Student: The target is a bacterial DUF2846 domain-containing protein, with this sequence: MKLVIKTVITALSMSFFLGCTIATPVVSSGKYEGMANDDPAMSKIYVYRDQAFAGGTNQYDVMVNGVLSGSLPNGSFFETEVEPGDTKVEPRTLTSFGFGKGVSSMTDPGGIYCFKLTLNFCLQCKSADIDKIDTEQCESEIQNLKKVELK

The starting design is a 71-residue minibinder: QSIEELREKAKEFKRFIEERYGGNYSPLTQNAMESINDFLYFIDQGYADQISEKERKNIEEILRYYDLLRQ

Backbone model:
């Protein structure tokens, strides 16, 4: 009984570590074609990630109001709709040295909002942070990124 | 320093770290190796001109740290 229970608990713990490496499935669905909100009762959210070397072979999940809403390979963006109101956008990253920082924003019906995921790898830091980006900067930075969608 | 000079230093320090520690890396060194490998891969993919000034300074700091340790 104890040996069998200990073995099962250990195997479950090891499986949890091994299982954490599976990337959330996404598909490429095109290129940036402009920001739009087709539902005036909802808020449109764009989340993007520059093509950069830090974490470049990794993909990072993004939570919107606690719901897995997209996952970003290098140089990509996704869009999603949320009910207007207090909207929290945050990474779901598992890093050895820290957690990613999210951001909250008040969103209005018919509004369009942009958020940027930034990977910071330095000598004593490793983080994945999300910041709210104004529309002009977002438009200029998202131009050549690949659009992705959860599979 | 130019990106090409940094690329050559990154290759040099990658070998140094591998030889010195033999894969027995502290969490700090493991993150540094990840950054070095990501940097080299990104350049190998032809994206050297997309490396930001902040990213350049970050890789320079990593390489300088290991240069000091080598001495």
């Amino acid at each position: 009984m104890k040996l069998v229970i200990k073995t099962v608990i250990t195997a479950l713990s090891m499986s949890f570590f091994l299982g954490c490496t599976i990337a959330t499935p996404v598909v490429s669905s095109g290129k940036y074609e402009g920001m739009a909100n087709d539902d005036p009762a909802m808020s449109k959210i764009y989340v993007y990630r520059d093509q950069a070397f830090a974490g470049g072979t990794n993909q990072y999940d993004v939570m919107v109001n606690g719901v897995l809403s997209g996952s970003l390979p290098n140089g990509s963006f996704f869009e999603t709709e949320v009910e207007p109101g207090d909207t929290k956008v945050e990474p779901r990253t598992l890093t050895s040295f820290g957690f990613g920082k999210g951001v909250s924003s008040m969103t209005d019906p018919g509004g369009i909002y942009c958020f940027k995921l930034t990977l910071n790898f330095c000598l004593q830091c490793k983080s994945a942070d999300i910041d709210k980006i104004d529309t002009e900067q977002c438009e200029s930075e998202i131009q050549n990124l690949k659009k992705v969608e959860l599979k | 320093q130019s990106i090409e000079e940094l690329r050559e230093k990154a290759k040099e320090f990658k070998r140094f770290i591998e030889e010195r520690y033999g894969g027995n890396y502290s969490p700090l060194t493991q993150n540094a190796m990840e950054s070095i490998n990501d940097f080299l891969y990104f350049i190998d993919q032809g994206y050297a001109d997309q490396i930001s000034e902040k990213e350049r300074k970050n890789i320079e700091e990593i390489l300088r740290y290991y240069d000091l340790l080598r001495q």

How does it sit on the target?

Tutor: Every structure and outcome here is a computed prediction, unconfirmed by experiment. The binder lays its second and third helices against two patches. One centers on the target's Phe53, a loop residue surrounded by the binder's Asp38, Phe39, Phe42, Ile51 and Glu55. The other runs from the target's Asn120 to Lys126. There the binder's Leu28, Glu61, Ile62 and Tyr65 gather around target Leu123, and its Glu34 forms a salt bridge with target Lys126.

Student: The first trial is N58T, in the binder's third helix. What happens?

Tutor: Asn58 hydrogen-bonds to the backbone of target Phe121 and touches target Cys122. The mutation outperforms the start in silico and becomes the current lead. Thr58 rests against Phe121, as does the binder's Ser35, and binder Asn31 gains hydrogen bonds to the target backbone at Cys122 and Leu123. These gains may outweigh the losses, which include the bond from binder Lys54 to target Asn120.

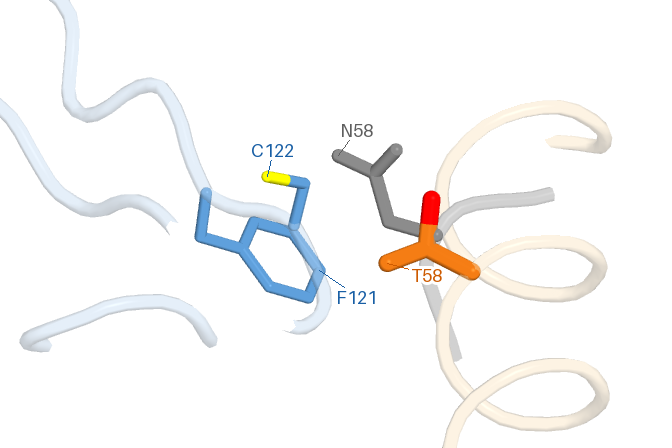
N58T is shown with the old side chain in gray, the new one in orange, and the target's Phe121 and Cys122 in blue. Each close-up shows one of several predicted models, with close polar atoms joined by dashes; the discussion ignores those that don't recur across predictions.

Student: What about P27Y, Q50N and I59K together?

Tutor: On the binder, Pro27 grazes target Phe97, Gln50 hydrogen-bonds to target Gln51, and Ile59 lies against target Phe53. Predicted binding is greatly reduced, and no reliable pose emerges. A charged lysine beside the Phe53 ring could be costly, but the three mutations cannot be judged separately.

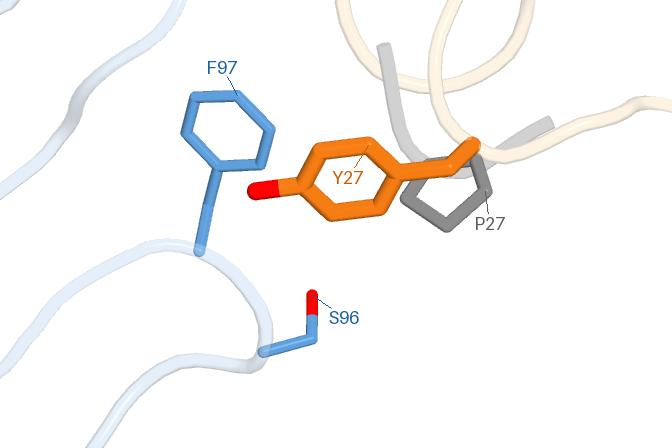
P27Y is overlaid on the earlier pose, near the target's Ser96 and Phe97.

Student: How does S35E fare, in the second helix?

Tutor: The binder's Ser35 sits against target Phe121. This variant underperforms badly in silico and cannot be placed with confidence. Glutamate probably brings a charge into a largely nonpolar spot, where it would give up water with little in return.

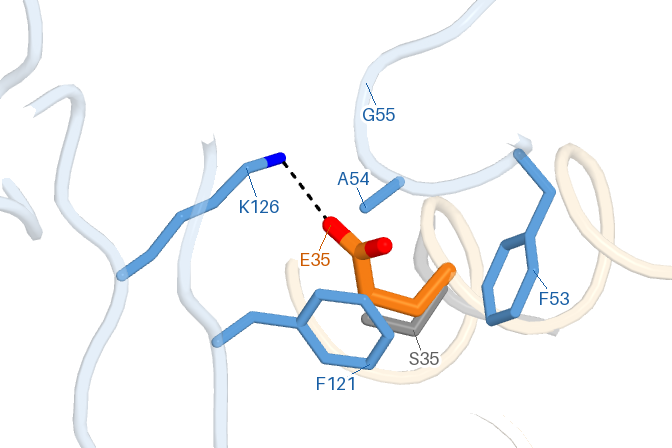
S35E appears among the target's Phe53, Ala54, Gly55, Phe121 and Lys126.

Student: And Q50E, in the loop between the second and third helices?

Tutor: Gln50 makes the hydrogen bond to target Gln51. The mutation is computed to be unfavorable, and the pose becomes uncertain. Glutamate is similar in shape but lacks the amide's hydrogen-bond donor, which might matter in this particular design, though there are no dependable contacts to check that against.

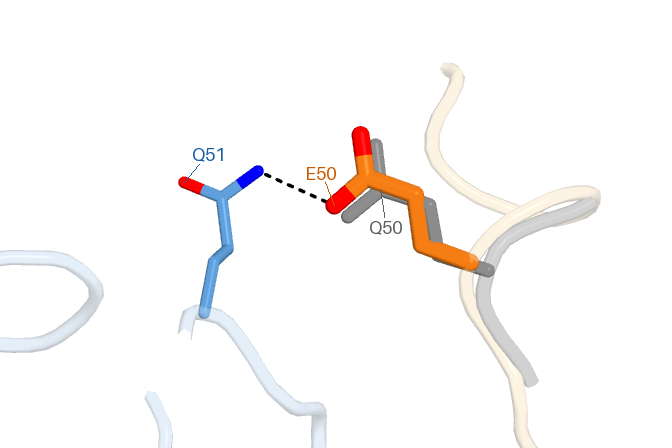
Q50E is shown beside the target's Gln51.

Student: What does F42E do?

Tutor: Phe42, in the binder's second helix, covers the target's Gln51, Ala52 and Phe53. Predicted binding falls steeply, leaving no trustworthy pose. A broad aromatic ring can shield that loop from water, and a smaller, charged side chain likely cannot.

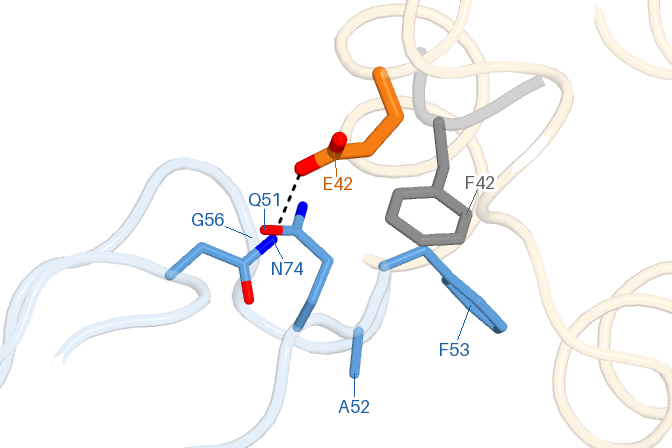
F42E is shown with the target's Gln51, Ala52, Phe53, Gly56 and Asn74.

Student: What comes of E55V, in the third helix?

Tutor: The binder's Glu55 touches both Phe53 and Phe121 of the target. Valine is computed to be strongly unfavorable, and the binder's placement is unresolved. Glutamate's methylene groups can lie along aromatic rings while its charge stays exposed. Valine may be too short for that job, and it also suits a helix less well.

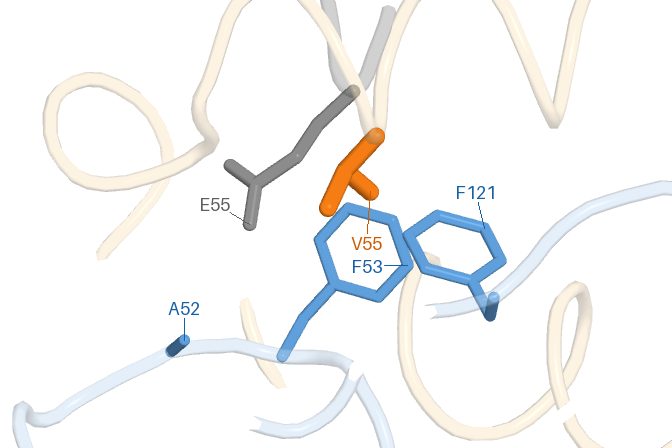
E55V is overlaid on the earlier pose, with the target's Ala52, Phe53 and Phe121.

Student: And Y47I?

Tutor: Tyr47, in the binder's loop, leans on target Gln51. The variant underperforms the current lead by a wide margin in silico, with no convincing pose. Perhaps the flat ring offers a surface, or supports a loop shape, that branched isoleucine does not.

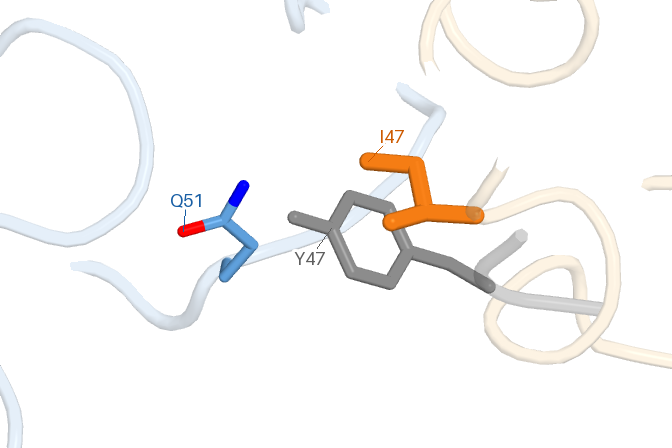
Y47I appears next to the target's Gln51.

Student: How do R20K, S35L and I51V do in combination?

Tutor: Arg20, in the binder's first helix, has no lasting target contact. Its Ser35 touches target Phe121, and its Ile51 touches target Phe53. Predicted binding is improved, so all three join N58T in the current lead. Lys20 stays off the target, Val51 keeps Phe53, and Leu35 reaches target Cys122 as well as Phe121. The binder's Glu55 and Thr58 leave Phe121, but Glu55 gains target Ala52 and a hydrogen bond to the Phe53 backbone, and binder Lys54 regains target Asn120. Leucine may fill the nonpolar space better, although this trial does not isolate it.

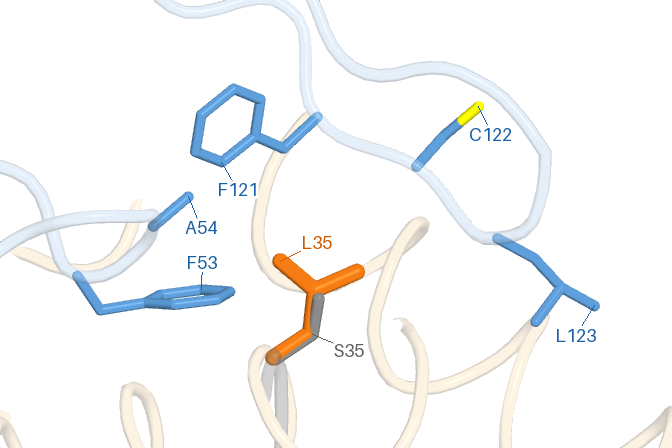
S35L is shown amid the target's Phe53, Ala54, Phe121, Cys122 and Leu123.

Student: What is the effect of Y41L?

Tutor: Tyr41, in the binder's second helix, rests on target Thr57. Predicted binding is essentially unchanged, and the current lead keeps tyrosine. Leu41 only brushes Thr57, and the bond from binder Gln50 to target Gln51 disappears, suggesting that neither contact contributes much here.

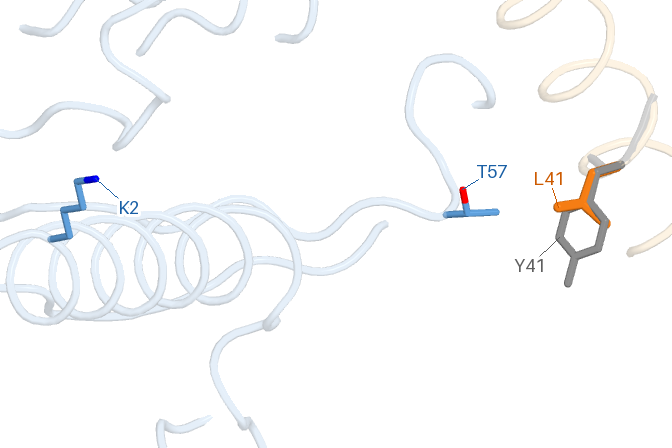
Y41L is shown with the target's Lys2 and Thr57.

Student: What about L68Y, near the end of the third helix?

Tutor: The binder's Leu68 makes no consistent contact with the target. The mutation is computed to be favorable and enters the current lead. Tyr68 makes none either, so the contacts do not explain the gain.

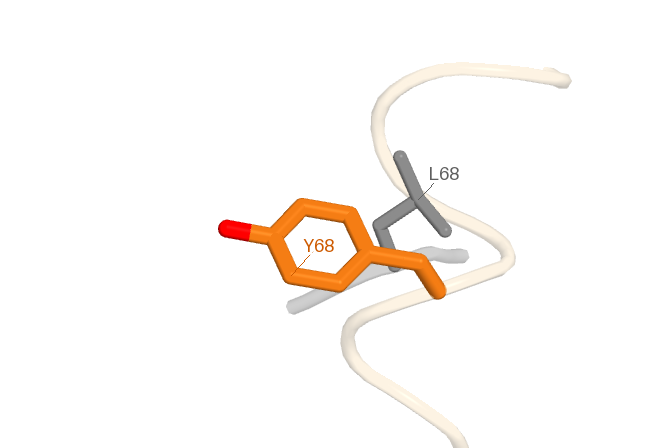
L68Y is shown with no target residue close enough to draw.

Student: And I36T, in the second helix?

Tutor: The binder's Ile36 also lacks a regular partner on the target. This variant outperforms the current lead in silico and replaces it. Thr36 stays out of contact, but other binder residues adjust: Thr58 meets target Phe53 and Glu61 meets target Leu123, while Leu35 leaves target Phe121 and Ile62 leaves Leu123. The smaller side chain may let the helices settle differently.

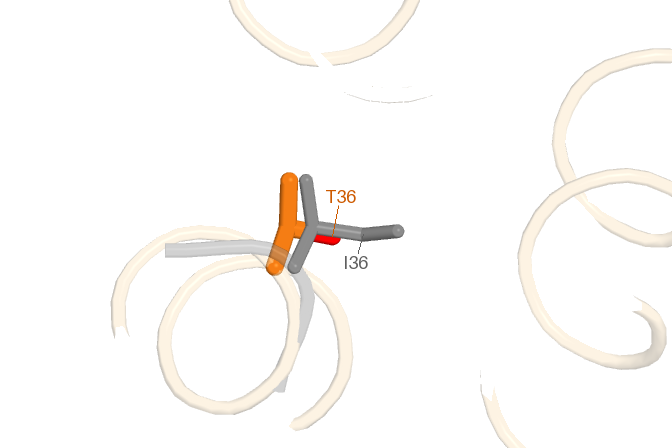
I36T is shown without any target residue in drawing range.

Student: How does L35F turn out?

Tutor: The binder's Leu35 now nestles against target Ala54 and Cys122. Predicted binding is sharply reduced. Phe35 touches the target's Phe53, Ala54 and Phe121, and although new contacts form elsewhere, the binder's Thr58 and Ile59 both lose Phe53. The ring is probably too bulky, displacing the third helix from its partner.

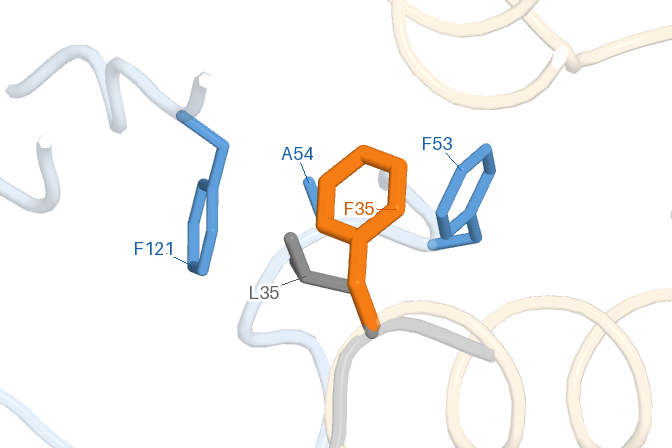
L35F appears with the target's Phe53, Ala54 and Phe121.

Student: What happens when Q50E is tried on the current lead?

Tutor: By now the binder's Gln50 only skims target Gln51. The mutation is computed to be about neutral and is not kept. Glu50 does hydrogen-bond to Gln51, but such a bond may gain little over bonding to water. The same mutation is unfavorable in the earlier design, so its effect appears to depend on the surrounding sequence.

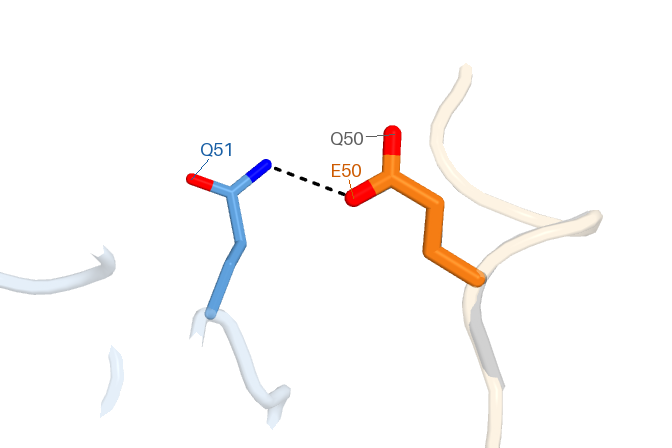
Q50E is shown near the target's Gln51.

Student: What does D38T do?

Tutor: Asp38, in the binder's second helix, lies against target Phe53 and hydrogen-bonds to the backbone of target Gly55. Threonine underperforms heavily in silico. It bonds to the Phe53 backbone instead, and despite some gains elsewhere, binder Tyr41 loses target Thr57 and binder Thr58 loses Phe53. A carboxylate is a good partner for a backbone NH, so aspartate likely anchors this loop in a way threonine cannot.

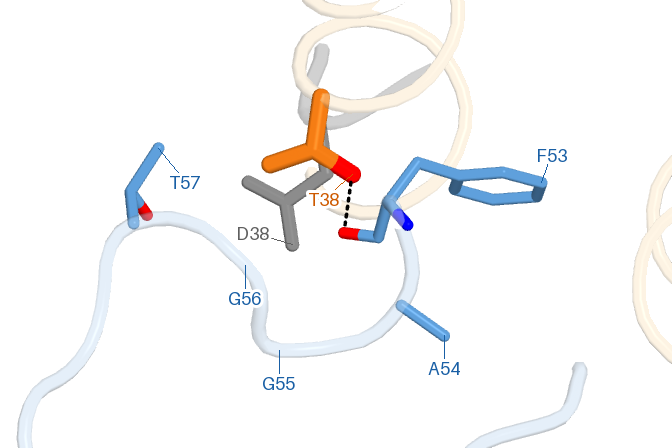
D38T is shown alongside the target's residues from Phe53 to Thr57.

Student: And I43V?

Tutor: Ile43, in the binder's second helix, has no persistent target contact. Predicted binding stays about level, and isoleucine is retained. Val43 does not engage the target either, so trimming one methyl group seems to matter little.

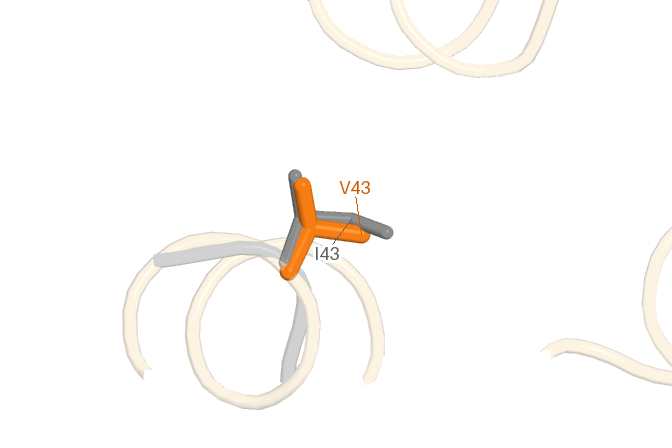
I43V is shown with no target residue near enough to include.

Student: What comes of I59E?

Tutor: Ile59, in the binder's third helix, presses against target Phe53. The mutation is computed to be highly unfavorable. Glu59 finds no stable partner, and the pose shifts. The binder's Pro27 and Gln30 pick up target Phe97, while its Leu35, Asp38 and Phe42 lose target Cys122, Phe53 and Gln51, respectively. A charge probably disrupts the nonpolar lining around Phe53, which would also fit the trial containing I59K.

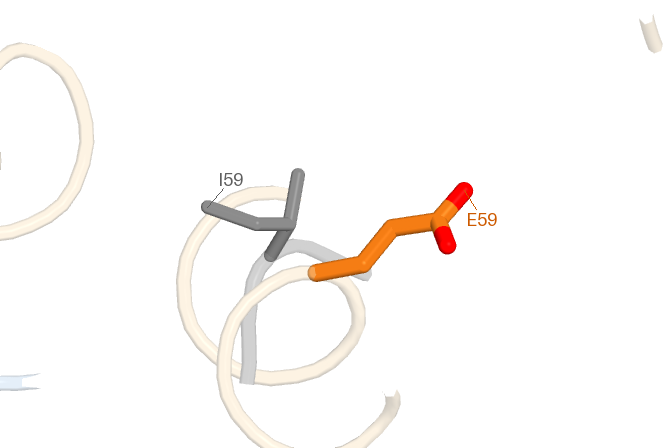
I59E is shown with the old binder laid onto the new pose and no target residue close enough to draw.

Student: Which design is best overall?

Tutor: The one carrying R20K, S35L, I36T, I51V, N58T and L68Y. It far outperforms the start in silico, and its interface is predicted with confidence. Its sequence is: QSIEELREKAKEFKRFIEEKYGGNYSPLTQNAMELTNDFLYFIDQGYADQVSEKERKTIEEILRYYDYLRQ

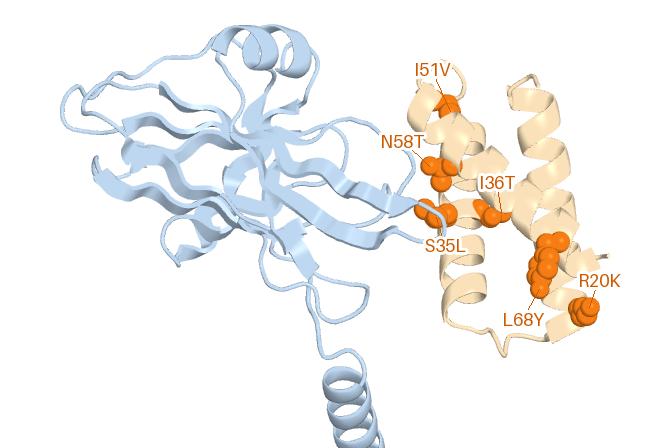
The whole final complex is shown with the target in pale blue, the binder in pale orange, and the side chains that differ from the start as orange spheres.

Student: So what does this target want from a binder?

Tutor: The predictions favor a close, largely nonpolar enclosure for target Phe53. The binder builds it from aromatic Phe39 and Phe42, aliphatic Ile59, compact Thr58 and the long side chain of Glu55, with Asp38 bonding to the neighboring target backbone. At binder position 35, the best design has a medium-sized hydrophobic residue, leucine, spanning target Ala54 and Cys122.

At the other patch, the binder's Leu28, Glu61 and Tyr65 surround target Leu123, its Asn31 bonds to the backbone there, and its Glu34 and Lys54 pair with target Lys126 and Asn120. Those binder positions are never varied, so their preferences are less certain. Thr36 and Tyr68 are favored without any regular target contact.

The predictions argue against glutamate at binder positions 35, 42 and 59, a bulky ring at 35, and beta-branched replacements for Asp38, Tyr47 or Glu55. They favor preserving the fit around target Phe53 over adding contacts at its expense.